Interviewer: What is the target?

Designer: An oomycete protein containing a class Ib glutamyl/glutaminyl-tRNA synthetase catalytic domain. The sequence may cover only that domain.

Interviewer: The target sequence is: PTKGGPHGPYIQSQRLPIYKEHAEKLVECGHAYRCFCTPERLSNLRASQTRHGEATMYDRACLGLTEQEIAERVARGDAHTIRLKIPEGKTVVKDLLRGYVQFDHAGIDDQVLMKSDGYPTYHLANVIDDHAMEISHVIRGEEWLPSTPKHVILYKALGFQPPQFAHLGLLLNEDRTKLSKRQGDVAVEDF

The starting design, a 64-residue minibinder, is: SYLDRVMSAKSPEEALDIVREAERNGENFLGKLPPIRINEKNPKKPKRITKSQPIYLVEIKEEQ

Predicted complex (target, then binder):
């Protein structure tokens, strides 16, 4: 009767070739790269960054690998992930409730798209599947807002049109009240 | 409820109007719920996923 269930890792497993194909194309066009860093190295990096008061971000060690080095590691079966290469610049998200929100790419981590076990992360799966389902609008709580710019970057890297976003939250209510007072103040001053 | 009204909306514009109403009334009904996804070509089927794991409804068109 029901195939894959509403929470199905089974549904996701049926789609694995689709995610892999897209991730591989991103690598080929330079929008993504393979990362052979071990979980131990990544854990140590994160700990060091925290200790030094730095943002916890991948240091792009694997971006320096040559094509030959990558090919050799892939050929011998070395475990690796595929990471989105965040371009320099800024992303402006036009949110249907919050208006324009700008995110500097310098603060955005090269997010893992494909894990070493051959499964995608939420970030890759969400974008590819929403595109395939022709999702035009995503309405959600504002806790989702920080992940939005990397999803927009990923949509564009894949050649997809991002959906329209609407983020609702408690901070939005406080900001809207404060913004409404400022807008009201401006309107009062204009007469 | 606002959620029931949004899930029953017949267009993205109707759904957004309801969300804007909730915002004006200080109601954050989405803060504990998974994202709502709308296909404007088939708005009768907004989709919801859990916060920890998205639910992908791969019913009809995913291989196309």
């Amino acid at each position: 009767p029901t195939k894959g269930g509403p929470h199905g890792p089974y549904i996701q497993s049926q789609r694995l070739p689709i995610y892999k194909e897209h991730a591989e194309k991103l690598v080929e066009c330079g929008h993504a790269y393979r990362c052979f860093c071990t979980p131990e190295r990544l854990s140590n990096l994160r700990a060091s960054q925290t200790r030094h008061g730095e943002a916890t971000m991948y240091d792009r060690a694997c971006l320096g690998l040559t094509e030959q080095e990558i090919a050799e590691r892939v050929a011998r079966g070395d475990a690796h992930t595929i990471r989105l290469k965040i371009p320099e610049g800024k992303t402006v998200v036009k949110d249907l409730l919050r208006g324009y929100v700008q995110f500097d790419h310098a603060g955005i981590d090269d997010q893992v798209l494909m894990k070493s076990d051959g499964y995608p992360t939420y970030h890759l799966a969400n974008v590819i599947d929403d595109h395939a389902m022709e999702i035009s609008h995503v309405i959600r709580g504002e806790e989702w807002l920080p992940s939005t710019p990397k999803h927009v970057i990923l949509y564009k890297a894949l050649g997809f049109q991002p959906p329209q976003f609407a983020h609702l939250g408690l901070l939005l209510n406080e900001d809207r009240t404060k913004l409404s007072k400022r807008q009201g103040d401006v309107a009062v001053e204009d007469f | 409820s606002y959620l029931d009204r949004v899930m029953s909306a017949k267009s993205p514009e109707e759904a957004l109007d309801i969300v804007r109403e909730a915002e004006r009334n200080g109601e954050n009904f989405l803060g504990k719920l998974p994202p709502i996804r709308i296909n404007e070509k088939n708005p009768k089927k907004p989709k919801r996923i859990t916060k920890s794991q998205p639910i992908y409804l791969v019913e009809i068109k995913e291989e196309q």

Where does it sit?

Designer: Along an exposed strand of the target, S136 to G141. Binder I36 and I38 pair with it through backbone hydrogen bonds, and the binder's second helix covers a greasy patch of target L96, L97, I139 and L168. Acidic target residues D130, E134 and E143 lie around the site. All structures and binding effects here are computed, not measured.

Interviewer: The first candidate carries R37V and Y56F. How does it fare?

Designer: It ranks about the same, so the start remains the baseline. In the binder's strand, valine keeps contact with target I135 but gives up arginine's hydrogen bond to N126 and salt bridge to D130. Loop residue 56 leaves target A125, N126 and D129 for a backbone hydrogen bond to Q12. Binder E23 also gains a salt bridge to target R98, so gains may offset losses.

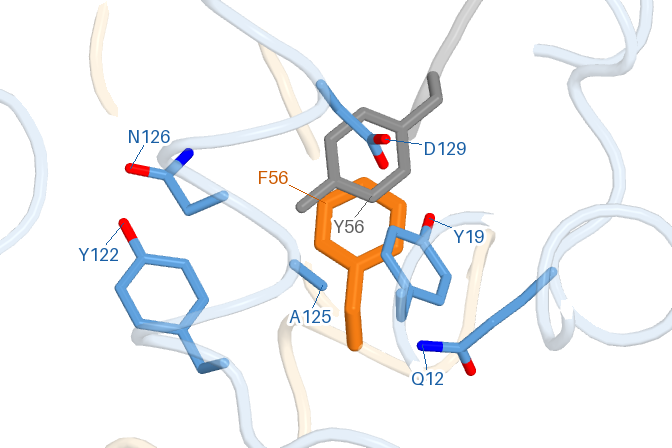
Y56F near target Q12, A125, N126 and D129, with the old side chain gray, the new one orange and target residues blue. Throughout, dashed lines are the polar contacts of just the one model drawn; the text follows the consensus of the predictions, so the two can differ.

Interviewer: What about E59K with I60P?

Designer: The pair is predicted to improve binding and becomes the baseline. Neither loop position had a lasting contact. Now K59 forms a salt bridge with target D117 and rests against Y119, while P60 stays free. Reversing the charge near an aspartate plausibly helps, though proline may also contribute by stiffening the loop.

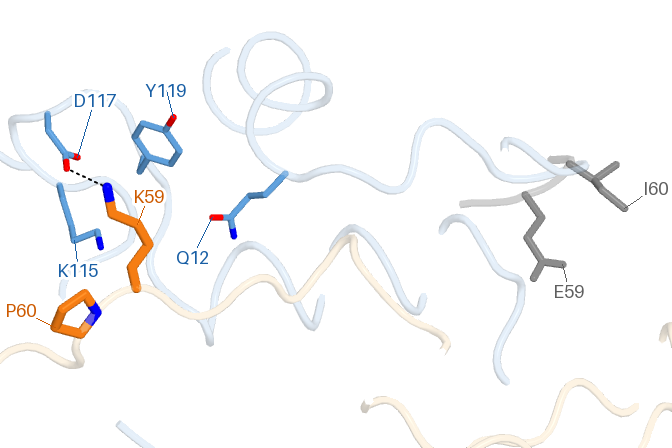
E59K and I60P with target K115, D117 and Y119.

Interviewer: And K51I with P54R?

Designer: That candidate ranks far worse, and we drop it. In the binder's long loop, previously unengaged position 51 now meets target Y122 and A125. R54 trades proline's contact with target Y10 for a hydrogen bond to N126 and salt bridges to D129 and D130. The binder moves, parting its I55 from target D129 and its K59 from Y119, but such attractive new contacts hardly explain the decline.

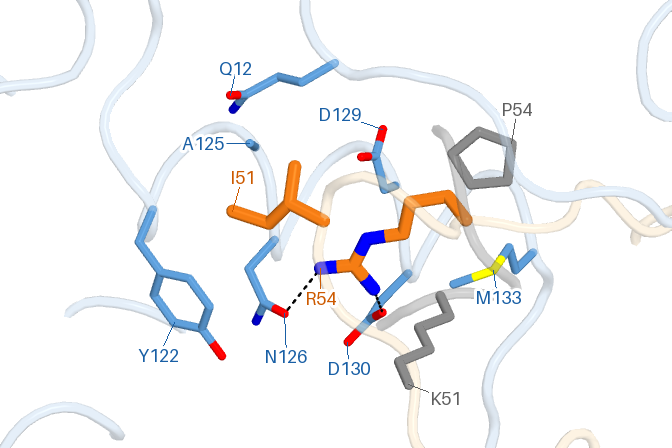
K51I and P54R beside target Y122, A125, N126, D129 and D130.

Interviewer: What do N28Y and Q53W do?

Designer: They are predicted to be very harmful. N28, in the loop after the second helix, lay against target L170, while Q53 had no regular partner. With both aromatics present, the binder cannot be placed reliably, so I can't say which is responsible.

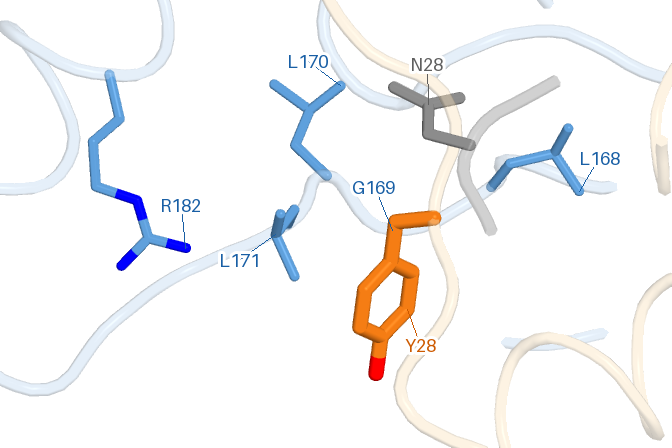
N28Y near target L168, G169 and L170.

Interviewer: Next, E27D and G31K?

Designer: This candidate is predicted to bind more tightly and takes over as the baseline. Both loop positions stay peripheral: 27 brushes target L168 before and after, and 31 still grazes E143. Binder K32, however, gains a backbone hydrogen bond to that glutamate. The new bond, or added positive charge nearby, may outweigh the contacts lost by binder N28, I55 and K59.

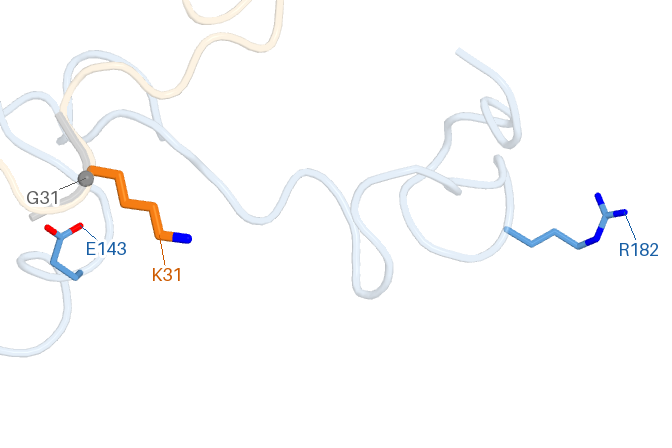
G31K with target E143 and R182.

Interviewer: How does N28G with E40L compare?

Designer: It ranks far worse, with no dependable placement. In the baseline, N28 touches target G169, and E40, just past the binder's strand, lies against S136 and H137 with a backbone hydrogen bond to S136. Glycine might loosen its loop, or leucine might suit that polar spot poorly.

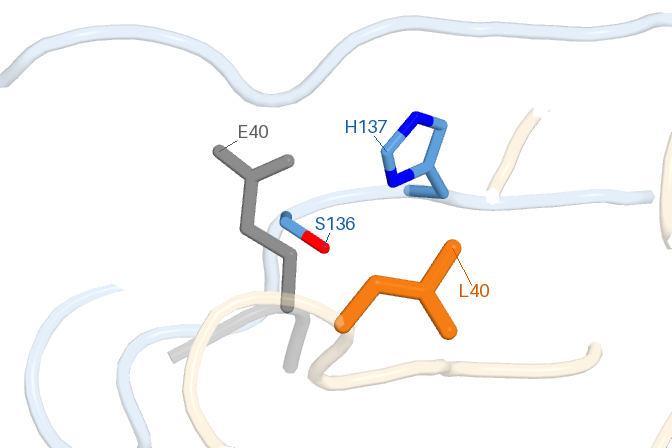
E40L beside target S136 and H137.

Interviewer: Suppose the substitutions are N28L and K31N?

Designer: Binding is predicted to be much weaker. The asparagine at target G169 and the lysine near E143 both go, and the binder's position becomes uncertain. Their shared loop may need the asparagine's shape, the lysine's charge, or both.

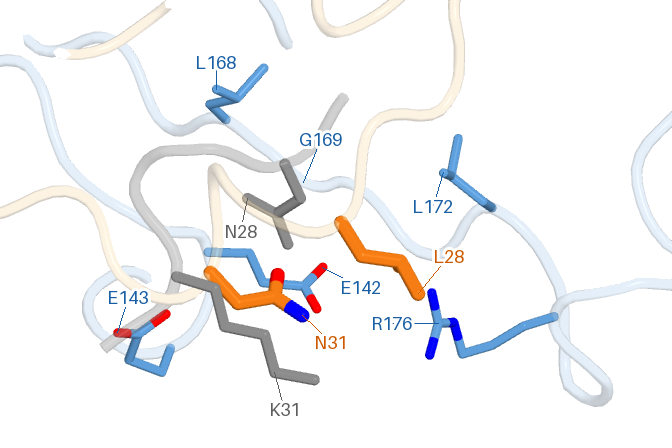
N28L and K31N on the baseline's pose, near target G169 and E143.

Interviewer: What happens with L16E and V58F?

Designer: They are predicted to impair binding severely, leaving no trustworthy arrangement. L16, on the second helix, nestled against target L96 and I139, whereas loop residue V58 only skimmed Q12. Putting a charge into a greasy contact is the likelier problem, though the phenylalanine isn't tested alone.

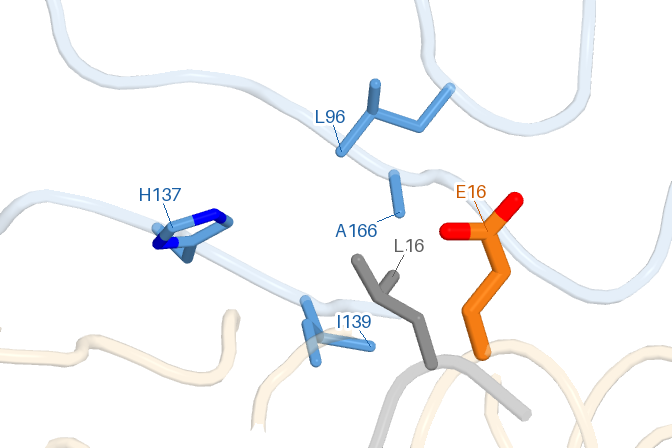
L16E on the baseline's pose, facing target L96 and I139.

Interviewer: And N28T together with P34L?

Designer: That ranks far below the baseline. T28 loses the contact with target G169. Loop position 34, formerly unengaged, now puts leucine against target I139, R140 and L168, while binder L30 loses I139 and R140, and binder F29 loses L168. The new leucine seems to displace existing packing rather than add to it.

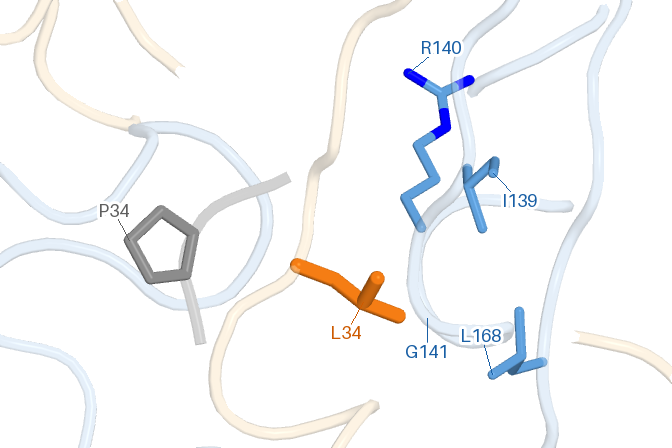
P34L against target I139, R140 and L168.

Interviewer: What comes of R37W and I38Q?

Designer: The prediction is much weaker binding, without a credible docked structure. R37 had its salt bridge to target D130 and contact with I135, while I38 was hydrogen-bonded through its backbone to S136 and H137. Glutamine could make those bonds too, but it favors a strand less than isoleucine does, and tryptophan cannot form the salt bridge. Either could unsettle the pairing.

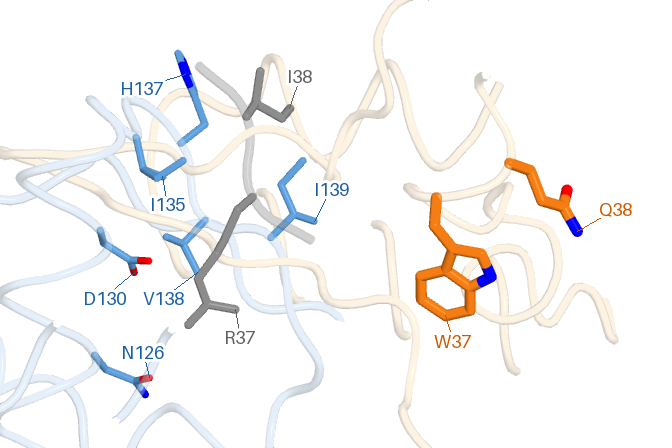
R37W and I38Q on the baseline's pose, with target D130, I135 and H137.

Interviewer: How about A15R and L57N?

Designer: They rank far worse. Helix position 15 loses its faint touch on target I139, and loop position 57 stays marginal, brushing Y119 as well as Q12. As the binder resettles, its I38 replaces its I36 against target I139. These modest changes don't account for so large a drop.

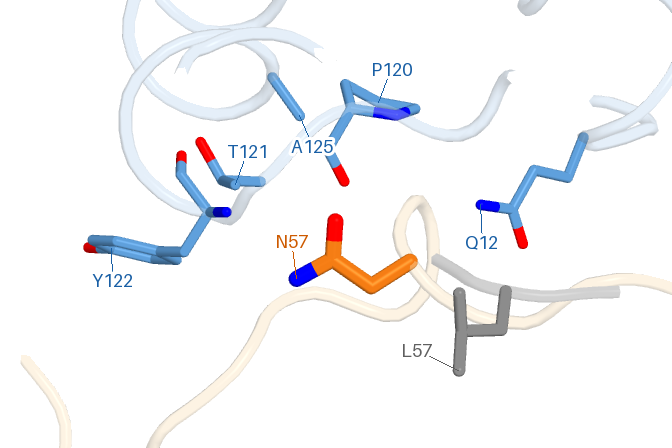
L57N near target Q12, P120 and Y122.

Interviewer: Then R37E with K61M?

Designer: This pair is predicted to be very harmful, and the binder finds no convincing position. Loop residue K61 had no stable partner, but R37 paired with target D130. Glutamate would set one negative charge against another, making repulsion a reasonable suspect.

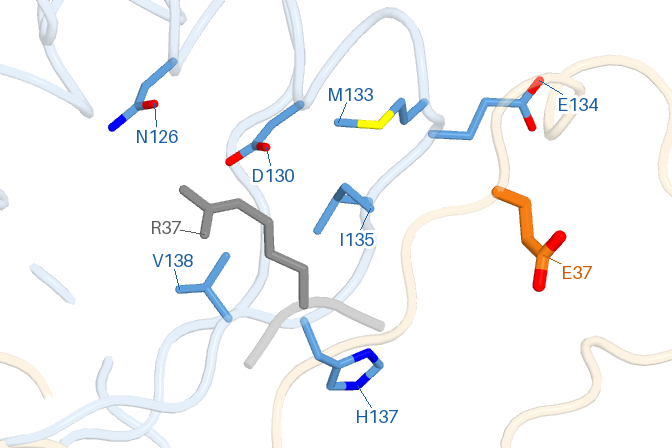
R37E on the baseline's pose, near target N126, D130 and I135.

Interviewer: What about K32G with P54R?

Designer: It ranks better and is the new baseline. G32 keeps the backbone hydrogen bond to target E143, which needs no side chain. Position 54 goes from unengaged to just grazing target Q12. Binder N28 regains target L170, while binder V19 leaves I139. Glycine may let its loop settle, but the contacts don't decide the credit. P54R also appeared in a much poorer candidate, so its setting seems to matter.

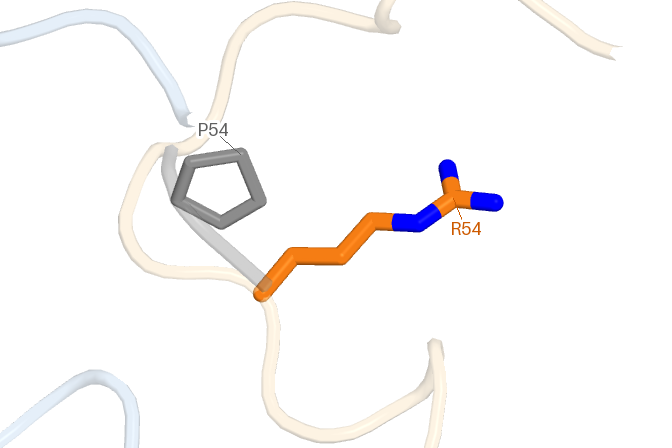
P54R, with no target residue close enough to be drawn.

Interviewer: How do R37I and I49P do?

Designer: They are predicted to impair binding, so the baseline stands. Isoleucine retains target I135 but loses the bonds to N126 and D130, while loop position 49 stays out of contact. Those lost bonds may matter, although valine lost them without a net penalty alongside Y56F, and the proline could share the blame.

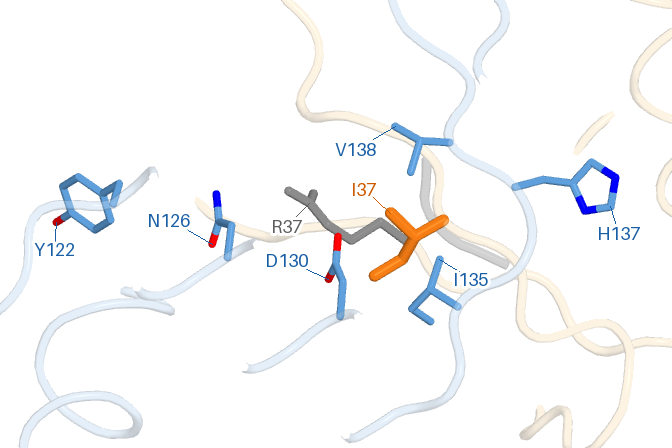
R37I with target N126, D130 and I135.

Interviewer: And F29L with R37H?

Designer: That candidate ranks far worse. Loop position 29 still meets target L168, with a smaller side chain. Histidine touches target I135 and hydrogen-bonds to D130, but the salt bridge and the bond to N126 disappear, and binder I36 comes off target I139. A short, mostly neutral histidine may be a poor stand-in for arginine, though its effect isn't isolated.

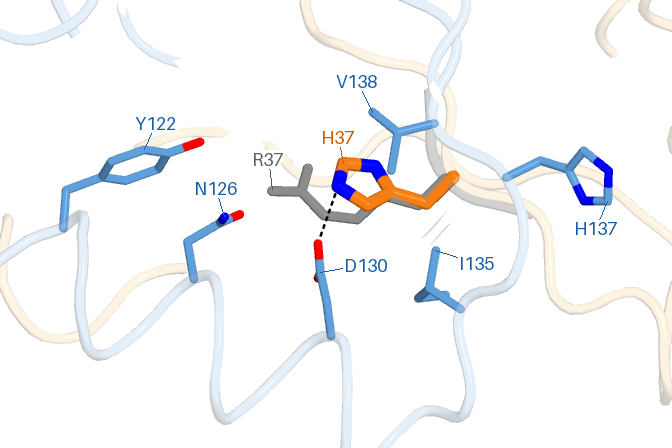
R37H with target N126, D130 and I135.

Interviewer: Which design is best overall?

Designer: The one carrying E27D, G31K, K32G, P54R, E59K and I60P. It ranks far better than the start, and its predicted interface is confident. Its sequence is: SYLDRVMSAKSPEEALDIVREAERNGDNFLKGLPPIRINEKNPKKPKRITKSQRIYLVKPKEEQ

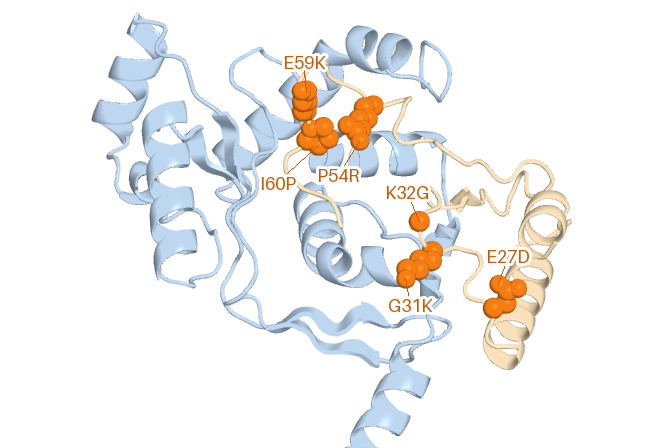
The final complex, with the target pale blue, the binder pale orange and the side chains that differ from the start as orange spheres.

Interviewer: So what does this target want from a binder?

Designer: The predictions favor a strand, with isoleucines at binder 36 and 38, paired to target S136, H137 and I139. Between them, arginine at 37 reaches target N126 and D130, and no candidate replacing it ranks better. Binder N39, E40 and K41 continue the interface with polar contacts to target M133, S136 and E134.

They also favor hydrophobic side chains at binder 16, 19, 29 and 30, covering target L96, I139 and L168, with prolines at 12 and 35 against target H137 and W144. Asparagine at 28 looks worth keeping, since every candidate replacing it ranks far worse, though always with a second substitution. The gains come from binder loops at the margins, including one whose backbone reaches target E143. K59's salt bridge doesn't persist in the final design, so it is no fixed requirement.

What they discourage, with the caution that paired substitutions demand, is charge in the greasy patch, an acid facing target D130, and new bulk that displaces existing packing.